# Reading side-chain swaps in a minibinder for dihydrofolate reductase

The target is a bacterial dihydrofolate reductase.

Target sequence: MKNISLIVAVSENMVIGKDNKLAWHLPDDMNYFSNMTKGHSIIMGRKNWESIPKKYRPLPERKNIVVTRNNKFEDKGAIIVNSIEKAVEKARGFDEEEIFIIGGGEIYKLGFAYVDKLYITEIYANIDGNTYFPKWNKENWKEISRISHPKDEKHEFDFDYVIYKKK

Starting binder sequence: QKDSESARLRRRLKALIERSRSAGLSPEEVLDNAFDFLFRYAKSGGEIDEDVFDFAFRQLIGADDSEDRFPDYLFLFFQR

Structure prediction before any mutation:
Amino acid sequence: MKNISLIVAVSENMVIGKDNKLAWHLPDDMNYFSNMTKGHSIIMGRKNWESIPKKYRPLPERKNIVVTRNNKFEDKGAIIVNSIEKAVEKARGFDEEEIFIIGGGEIYKLGFAYVDKLYITEIYANIDGNTYFPKWNKENWKEISRISHPKDEKHEFDFDYVIYKKK
Amino acid sequence: QKDSESARLRRRLKALIERSRSAGLSPEEVLDNAFDFLFRYAKSGGEIDEDVFDFAFRQLIGADDSEDRFPDYLFLFFQR
Repeated sequence: MKNISLIVAVSENMVIGKDNKLAWHLPDDMNYFSNMTKGHSIIMGRKNWESIPKKYRPLPERKNIVVTRNNKFEDKGAIIVNSIEKAVEKARGFDEEEIFIIGGGEIYKLGFAYVDKLYITEIYANIDGNTYFPKWNKENWKEISRISHPKDEKHEFDFDYVIYKKK
Repeated sequence: QKDSESARLRRRLKALIERSRSAGLSPEEVLDNAFDFLFRYAKSGGEIDEDVFDFAFRQLIGADDSEDRFPDYLFLFFQR
């Protein structure tokens, strides 16, 4: 009941974003993110928290756990912790089946070791970007679902929704 | 200059939303179109301030589903 999951969209060249710029626009994947994370606690970095305009945070229907080394940081609606370890500990204290690490790049890197389940949107394109998903060894993971989403009028790239569980 | 660009962007966004609704698109599709427009503007080097996103929200409010997902779109739009 204390499954630590991670959700990410990643390109063939491991890009997850570009600082201060969009990497892609995939509306169905945006809806997928909302559908998978609602009702669950989410773990994010302070930079990502602050990128949401104040009136639109916290993300609704989810406990928002925000990681920052600034021990004086406070913000209404955020559960503030000072490390990824503390975030995982805090999240495991809730009576919830699944908790999601939602990024950004540093938080994915710091949190990966605690993750039991990966929700990866695999985008079949090489994308110009400067934030990367950490290298990971797929041999330690079992693919349990893959749903293809071809490119279309609203989606510039083909992508798959993939779920992996740790072996 | 920034204010003038923001005003022009908001006017274009409003027109897009109105066209989408006149075409019978669902609130979800209208929201998708609005963010696709903003993405393309940003990708071309345009800067989008918070006032534009707040304007987009107010134009889209009244469709409860789109309001519910607006914060998620903003989070993903600024993925770091």

All structures and binding outcomes here are computed predictions, and none has been checked by experiment.

## 1. Glu50Leu and Phe75Lys

What happens when the starting binder, our first parent sequence, takes Glu50Leu in helix 3 and Phe75Lys in helix 4? Predicted affinity decreases sharply, and the swaps are dropped.

Glu50 rests against target Pro53, while Phe75 sits among target Phe33, Asn48, Ile52, Leu59 and Ile102. The variant has no reliable bound position. Burying a lysine's charge in that mostly hydrophobic pocket is probably costly, though Glu50Leu may contribute.

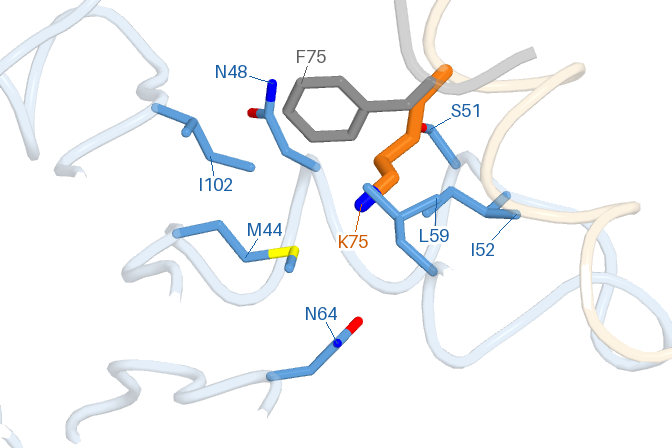
Phe75Lys laid onto the parent's pose, with the old side chain gray, the new one orange, and target residues including Ile52, Leu59 and Ile102 blue. These views use one predicted model apiece and draw its polar contacts as dashes; the description keeps to bonds found in a majority of the models.

## 2. Glu28Asp and Phe70Asn

How does the binder fare with Glu28Asp in helix 2 and Phe70Asn in helix 4? The pair is expected to hurt badly, so the parent sequence stays.

Glu28 hydrogen-bonds to target Asn31, and Phe70 lies against target Tyr56. The variant cannot be placed with confidence. Aspartate has less reach and asparagine lacks an aromatic face, so either could be responsible.

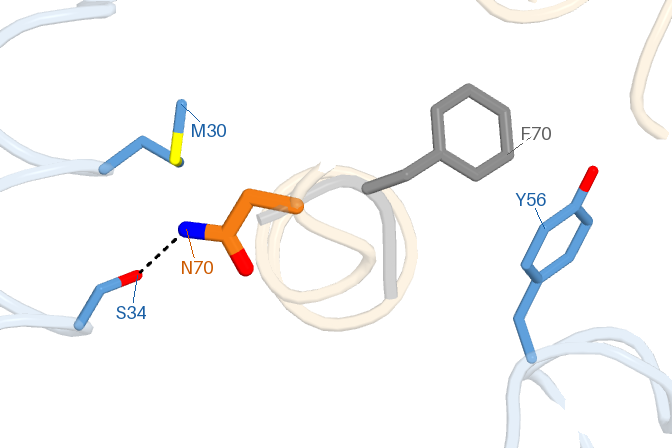
Phe70Asn with target Met30, Ser34 and Tyr56.

## 3. Tyr73Phe, Phe75Glu and Leu76Trp

What if helix 4 receives Tyr73Phe, Phe75Glu and Leu76Trp? These swaps are predicted to destabilize the complex severely and are discarded.

Tyr73 touches target Met30 and hydrogen-bonds to target Asn31, while Leu76 meets target Met30 and Phe33. No convincing complex emerges afterward. Plausible causes include the missing tyrosine hydroxyl, a charge in Phe75's pocket, and crowding by tryptophan.

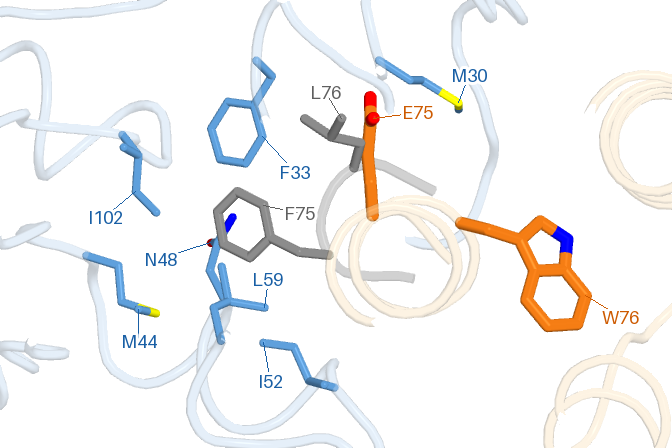
Phe75Glu and Leu76Trp laid onto the parent's pose, with target Met30, Phe33, Ile52 and Leu59.

## 4. Phe37Val and Pro71Val

What do Phe37Val in helix 2 and Pro71Val in helix 4 do? Predicted affinity increases, and this variant becomes the parent sequence.

Val71 keeps proline's contacts with target Tyr56 and Pro60 and also reaches Leu59. Binder Asp68 now meets target Pro60, and binder Arg80 meets target Asn20 and Lys47. Valine may fill the hydrophobic patch more fully. Position 37 has no lasting target contact before or after, but could act through the binder's fold.

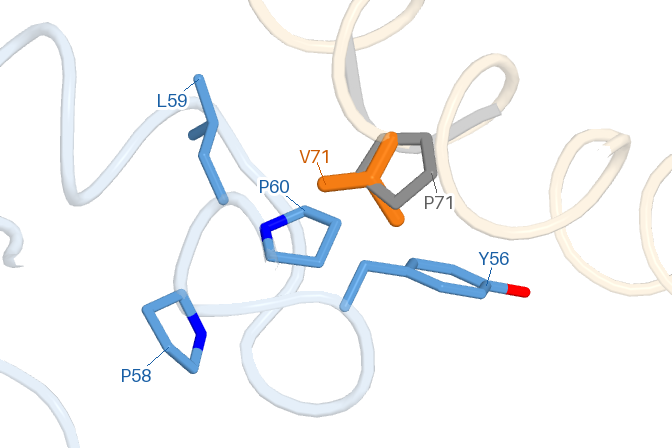
Pro71Val with target Tyr56, Pro58, Leu59 and Pro60.

## 5. Asp54Glu and Leu76Ile

Where do Asp54Glu in helix 3 and Leu76Ile in helix 4 lead? They are predicted to impair binding greatly, and neither is kept.

Glu54 preserves the salt bridge to target Lys55 and the hydrogen bond to target Tyr56. Ile76 still touches target Met30 and Phe33 and adds Leu22. However, binder Gln79 loses its backbone hydrogen bond to target Asn20 and its contact with target Lys21. The altered shapes may shift the binder's tail, though the contacts hardly explain so large a drop.

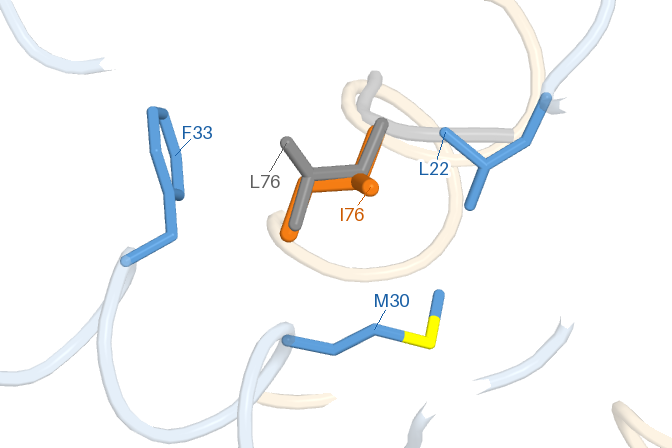
Leu76Ile with target Leu22, Met30 and Phe33.

## 6. Phe35Leu, Arg69Tyr and Phe77Ala

What follows from Phe35Leu in helix 2 with Arg69Tyr and Phe77Ala in helix 4? A large decrease in predicted affinity leaves the parent sequence in place.

Phe35 only grazes target His25, Arg69 hydrogen-bonds to target Asn31, and Phe77 makes a backbone-to-backbone hydrogen bond with target Leu22. The variant's placement is uncertain. Alanine could still form that backbone bond, so any cost at position 77 would probably involve the ring's support of the local structure.

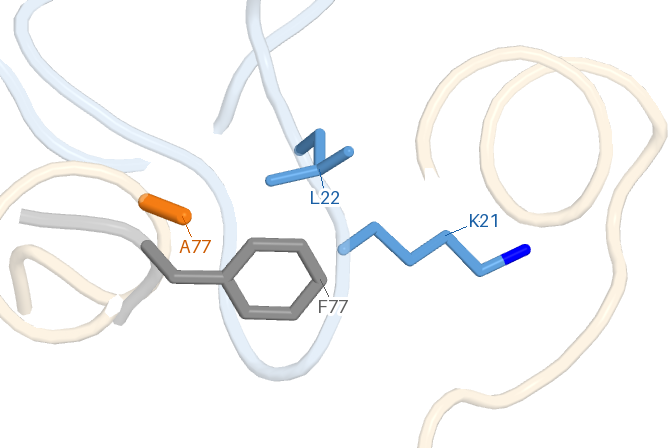
Phe77Ala with target Lys21 and Leu22.

## 7. Glu47Arg and Phe78His

How does the design respond to Glu47Arg in a loop and Phe78His in helix 4? The combination is expected to hurt and is set aside.

Glu47 brushes target Lys21, whereas Arg47 finds no regular partner. His78 lies against target Ser51, as phenylalanine does. Binder Ala42 and Gln79 lose touch with target Lys21, and Gln79's backbone bond to target Asn20 disappears. These changes do not establish the cause.

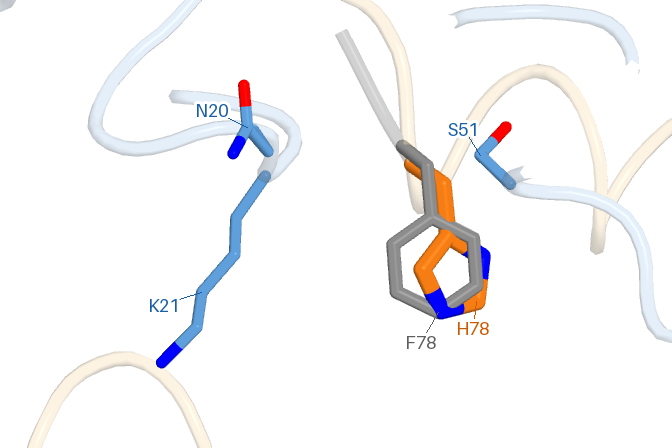
Phe78His with target Asn20, Lys21 and Ser51.

## 8. Glu47Leu, Phe70Arg and Asp72Glu

What about the loop swap Glu47Leu alongside Phe70Arg and Asp72Glu in helix 4? They are predicted to destabilize the complex heavily, so the parent sequence stands.

Asp72 touches target Phe33, hydrogen-bonds to Ser34 and forms a salt bridge with Arg62. The variant yields no trustworthy arrangement. Glutamate keeps the charge but may be too long for this network, and arginine may poorly replace Phe70 against target Tyr56. Glu47 has little contact to lose.

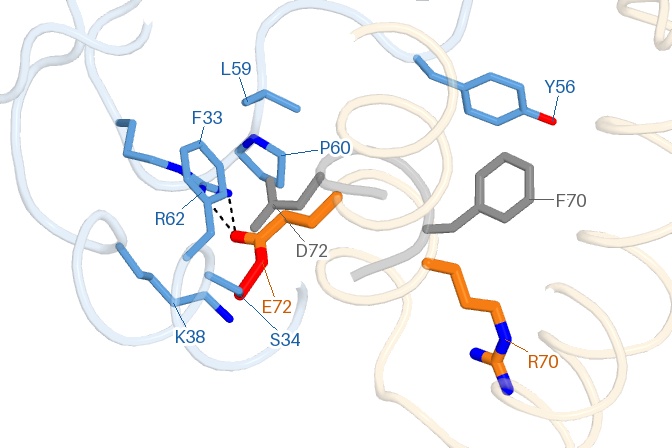
Asp72Glu and Phe70Arg with target Phe33, Ser34, Tyr56 and Arg62.

## 9. Arg69Glu and Phe77Ser

What comes of Arg69Glu and Phe77Ser, both in helix 4? Predicted affinity decreases steeply, and both are dropped.

The parent's hydrogen bonds from these positions to target Asn31 and Leu22 can no longer be assessed, because the binding geometry is unresolved. Reversing a charge or removing a large ring could each matter. As in trial 6, the two positions change together, so their effects remain entangled.

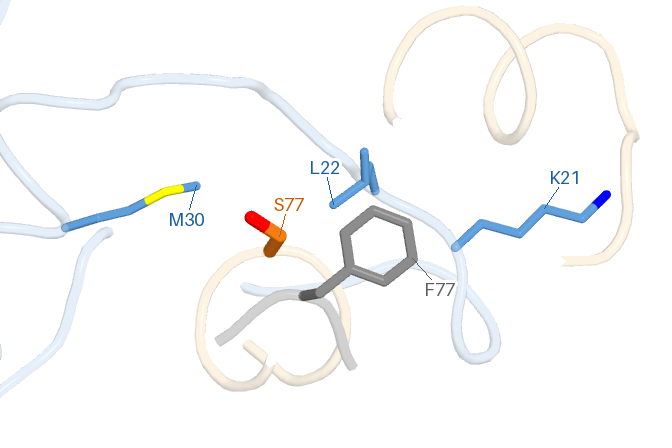
Phe77Ser with target Lys21, Leu22 and Met30.

## 10. Asp32Gly, Asp54Leu and Arg80Gln

How do Asp32Gly in helix 2, Asp54Leu in helix 3 and Arg80Gln in the tail play out? Together they are predicted to impair binding severely and go no further.

Asp32 contacts target His25 and Pro27, Asp54 bonds to target Lys55 and Tyr56, and Arg80 reaches target Asn20, Lys47 and Gly105. The variant settles into no dependable position. Glycine may loosen its helix, leucine cannot form a salt bridge, and glutamine has less reach than arginine.

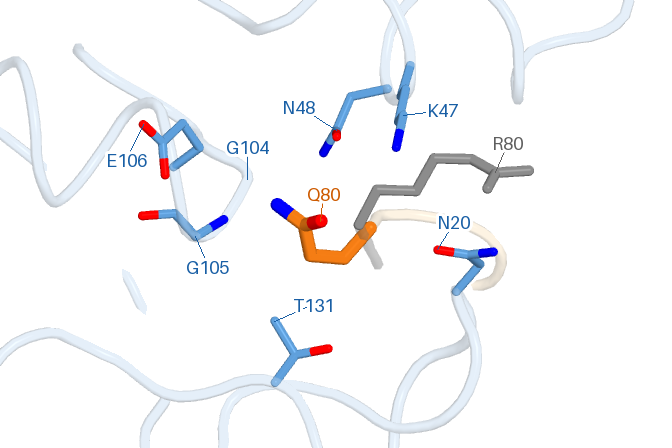
Arg80Gln with target Asn20, Lys47, Asn48 and Gly105.

## 11. Phe57Tyr and Phe78Leu

What is the effect of Phe57Tyr in helix 3 and Phe78Leu in helix 4? Predicted affinity is essentially unchanged, and the parent sequence is retained.

Tyr57 still meets target Tyr56, and Leu78 still meets target Ser51, suggesting that position 78 needs no ring. Binder Ala42 and Gln79 lose the same contacts as in trial 7, so those losses alone probably do not explain that earlier decline.

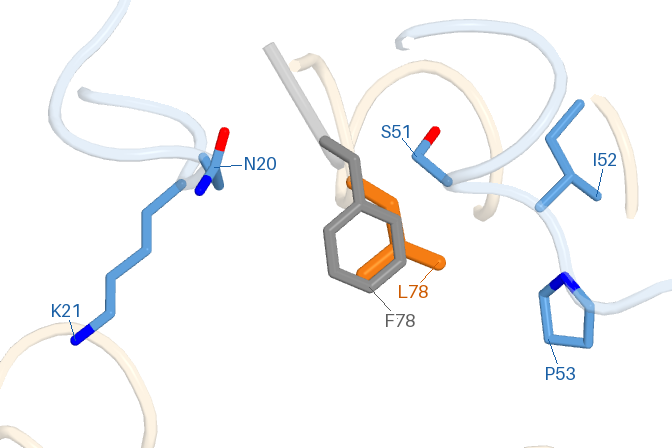
Phe78Leu with target Lys21, Ser51, Ile52 and Pro53.

## 12. Glu47Thr, Phe78Leu and Gln79Arg

What if Phe78Leu comes with the loop swaps Glu47Thr and Gln79Arg? The set is expected neither to help nor to hurt appreciably, and is not adopted.

Thr47 has no lasting target contact, and Leu78 stays against target Ser51. Position 79 trades target Asn20, Lys21 and Leu22 for contact with Asn48 and a hydrogen bond to the Ile102 backbone. Binder Arg80 exchanges a hydrogen bond to target Gly105 for one to Asn48. The tail's gains may roughly offset its losses.

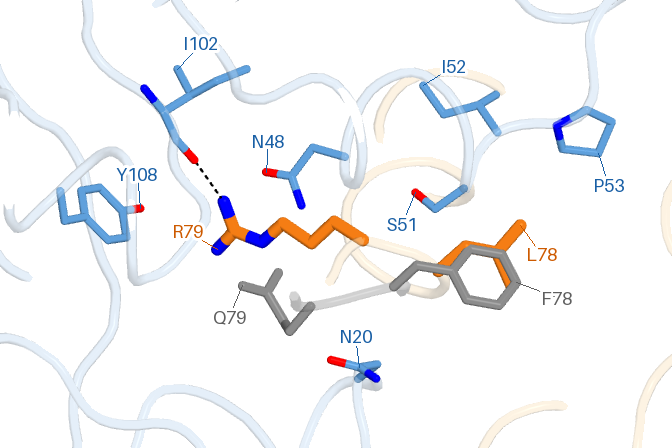
Gln79Arg and Phe78Leu with target Asn20, Asn48, Ser51 and Ile102.

## 13. Phe57Ile, Phe75His and Gln79Trp

Where does the binder end up with Phe57Ile in helix 3, Phe75His in helix 4 and Gln79Trp in the tail? The swaps are predicted to destabilize the complex greatly and are rejected.

No credible bound structure remains. Histidine is aromatic, but smaller and more polar than phenylalanine, and may suit the pocket around target Ile52 and Leu59 poorly. Changing the partners of target Tyr56 and Asn20 at the same time prevents a firm attribution.

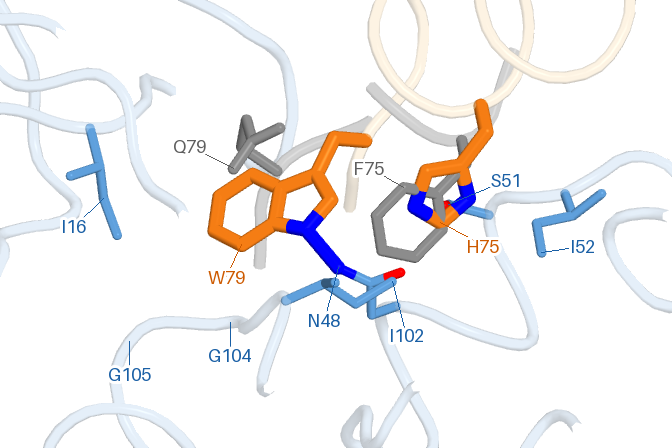
Gln79Trp and Phe75His with target Ile16, Asn48, Ile52 and Ile102.

## 14. Phe35Arg, Asp36Glu and Phe39Tyr

What happens when helix 2 takes Phe35Arg, Asp36Glu and Phe39Tyr? They are expected to hurt considerably, and the parent sequence carries on.

Phe35 skims target His25, Asp36 rests against it, and Phe39 covers target Ala23, Trp24 and His25. How the variant would sit is unclear. Arginine might disturb the binder's own packing, or the longer acid and added hydroxyl might crowd this stretch of the target.

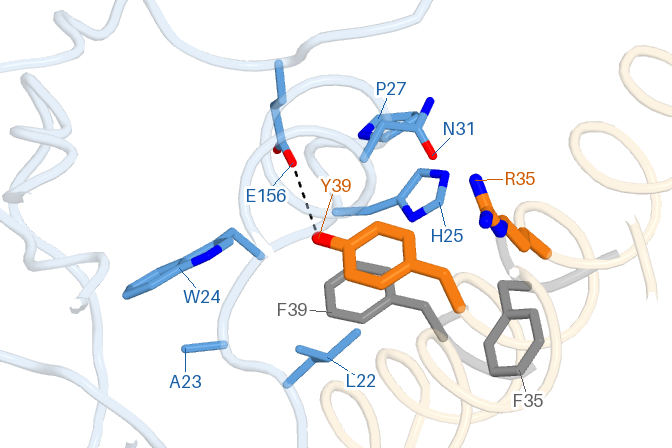
Phe39Tyr and Phe35Arg with target Ala23, Trp24, His25 and Pro27.

## 15. Glu28Asp, Glu47Arg and Arg69Gln

How do Glu28Asp in helix 2, Glu47Arg in the loop and Arg69Gln in helix 4 combine? Predicted affinity decreases markedly, so none is carried forward.

Both Glu28 and Arg69 hydrogen-bond to target Asn31 in the parent sequence. Asp28 loses that contact, Gln69 only brushes Asn31, and Arg47 has no steady partner. Binder Arg80 also loses contacts at target Asn20, Lys47 and Gly105 while gaining Ile16. The shorter side chains may leave target Asn31 poorly paired.

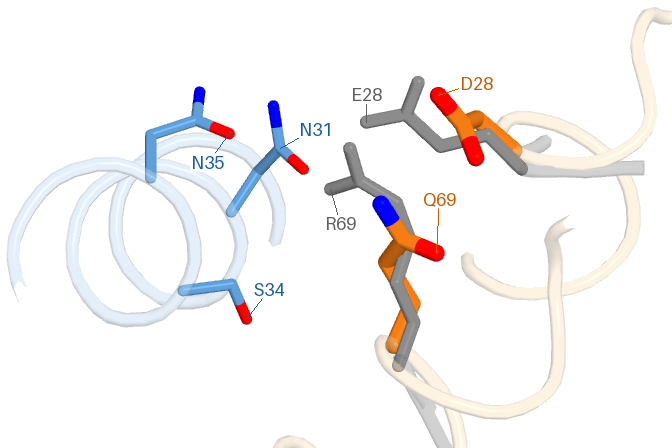
Arg69Gln and Glu28Asp with target Asn31, Ser34 and Asn35.

## 16. Arg69Leu, Leu74Tyr and Phe75Val

What do Arg69Leu, Leu74Tyr and Phe75Val bring to helix 4? They are predicted to impair binding strongly and are discarded.

The variant has no well-defined place on the target. Leucine's side chain cannot replace Arg69's hydrogen bond to target Asn31, and tyrosine may crowd Leu74's spot against target Pro53 and Tyr56. Valine is hydrophobic but may be too small to fill Phe75's pocket.

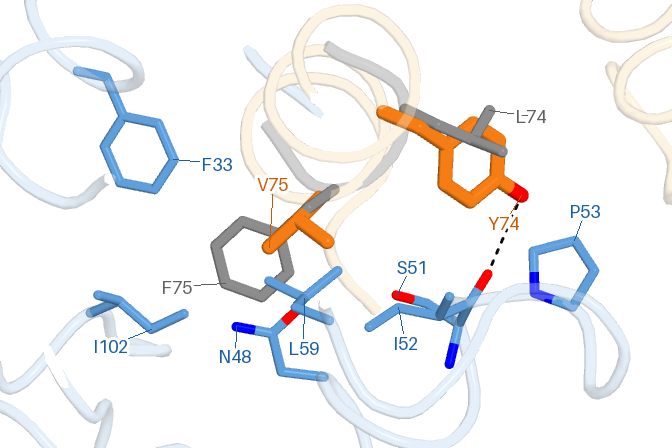
Phe75Val and Leu74Tyr with target Phe33, Ile52, Pro53 and Leu59.

## 17. Glu28Leu, Phe57Tyr and Phe78Asn

What results from Glu28Leu, Phe57Tyr and Phe78Asn, in helices 2, 3 and 4? The set is predicted to improve binding and gives the new parent sequence.

Asn78 stays against target Ser51 and adds a hydrogen bond to its backbone, which a phenylalanine side chain cannot offer. Tyr57 remains on target Tyr56. Leu28 gives up the hydrogen bond to target Asn31, while binder Arg69 gains one to target Asn35 and touches Ser34, despite nearing the positive Lys38. The binder's tail loses contacts with target Lys21, Leu22 and Gly105. The new hydrogen bonds may outweigh these costs, but no swap is tested alone.

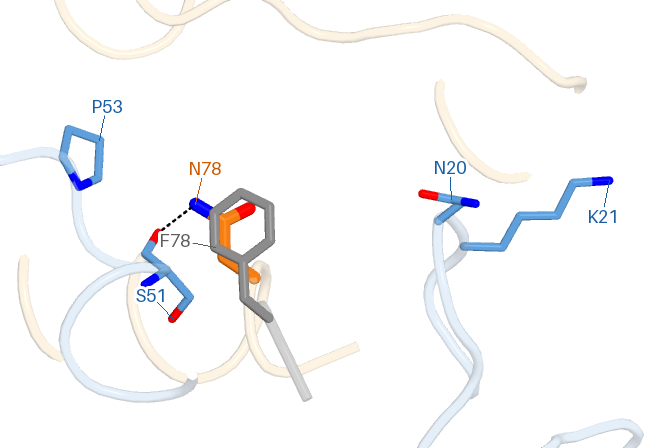
Phe78Asn with target Asn20, Lys21, Ser51 and Pro53.

## 18. Arg58Glu, Ser66Ile and Asp68Ser

How does the binder fare with Arg58Glu in helix 3 and Ser66Ile and Asp68Ser in helix 4? These swaps are predicted to stabilize the complex, and all are kept.

Asp68 touches target Pro60 but lies close to target Glu61, another negative charge. Ser68 removes that pairing and hydrogen-bonds to target Lys38, so relief of repulsion is a plausible explanation. Positions 58 and 66 have no persistent target contact before or after, although they could contribute indirectly.

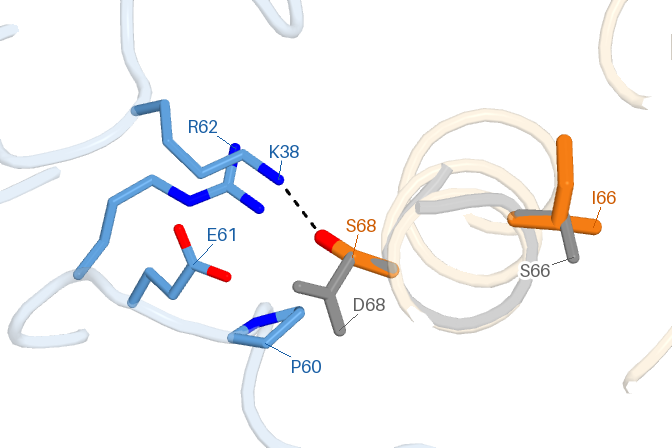
Asp68Ser and Ser66Ile with target Lys38, Pro60, Glu61 and Arg62.

## What this target wants from a binder

The best design comes from trial 18, with predicted binding far better than at the start. It carries Glu28Leu, Phe37Val, Phe57Tyr, Arg58Glu, Ser66Ile, Asp68Ser, Pro71Val and Phe78Asn.

Final binder sequence: QKDSESARLRRRLKALIERSRSAGLSPLEVLDNAFDVLFRYAKSGGEIDEDVFDFAYEQLIGADDIESRFVDYLFLFNQR

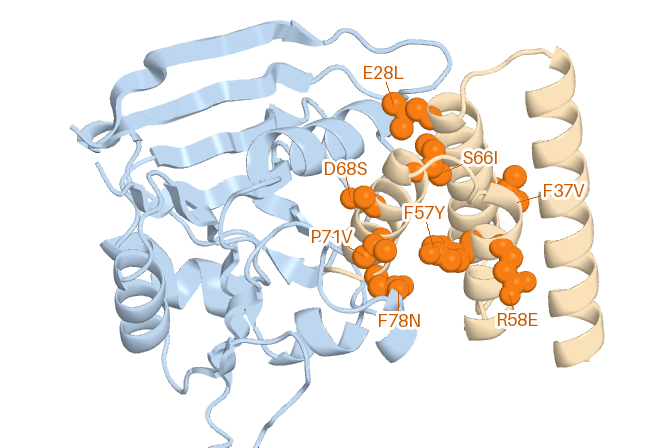
The final complex, with the target pale blue, the binder pale orange, and side chains that differ from the start as orange spheres.

The predictions favor an interface centered on the hydrophobic face of binder helix 4. Phe75 fills the pocket lined by target Phe33, Ile52, Leu59 and Ile102. Binder Phe70, Val71 and Leu74 gather around target Tyr56, while binder Tyr73 and Leu76 cover target Met30. From the other helices, Phe39 lies over target Ala23 to His25, and an aromatic residue at 57 meets target Tyr56.

Around this center, they favor polar side chains of suitable length: Asp54 for target Lys55, Asp72 for target Ser34 and Arg62, and Arg69 for target Asn31 and Asn35. Small, neutral hydrogen-bonding residues appear to suit position 68, near target Lys38 and Glu61, and position 78, beside target Ser51.

The predictions disfavor designs with a charged, polar or smaller residue at binder position 75, and those that give up Asp54, Arg69, Phe70 or Phe77. Even lengthening an interface aspartate to glutamate appears only in designs with much lower predicted affinity. Because every trial combines swaps, each of these single-position preferences remains an inference.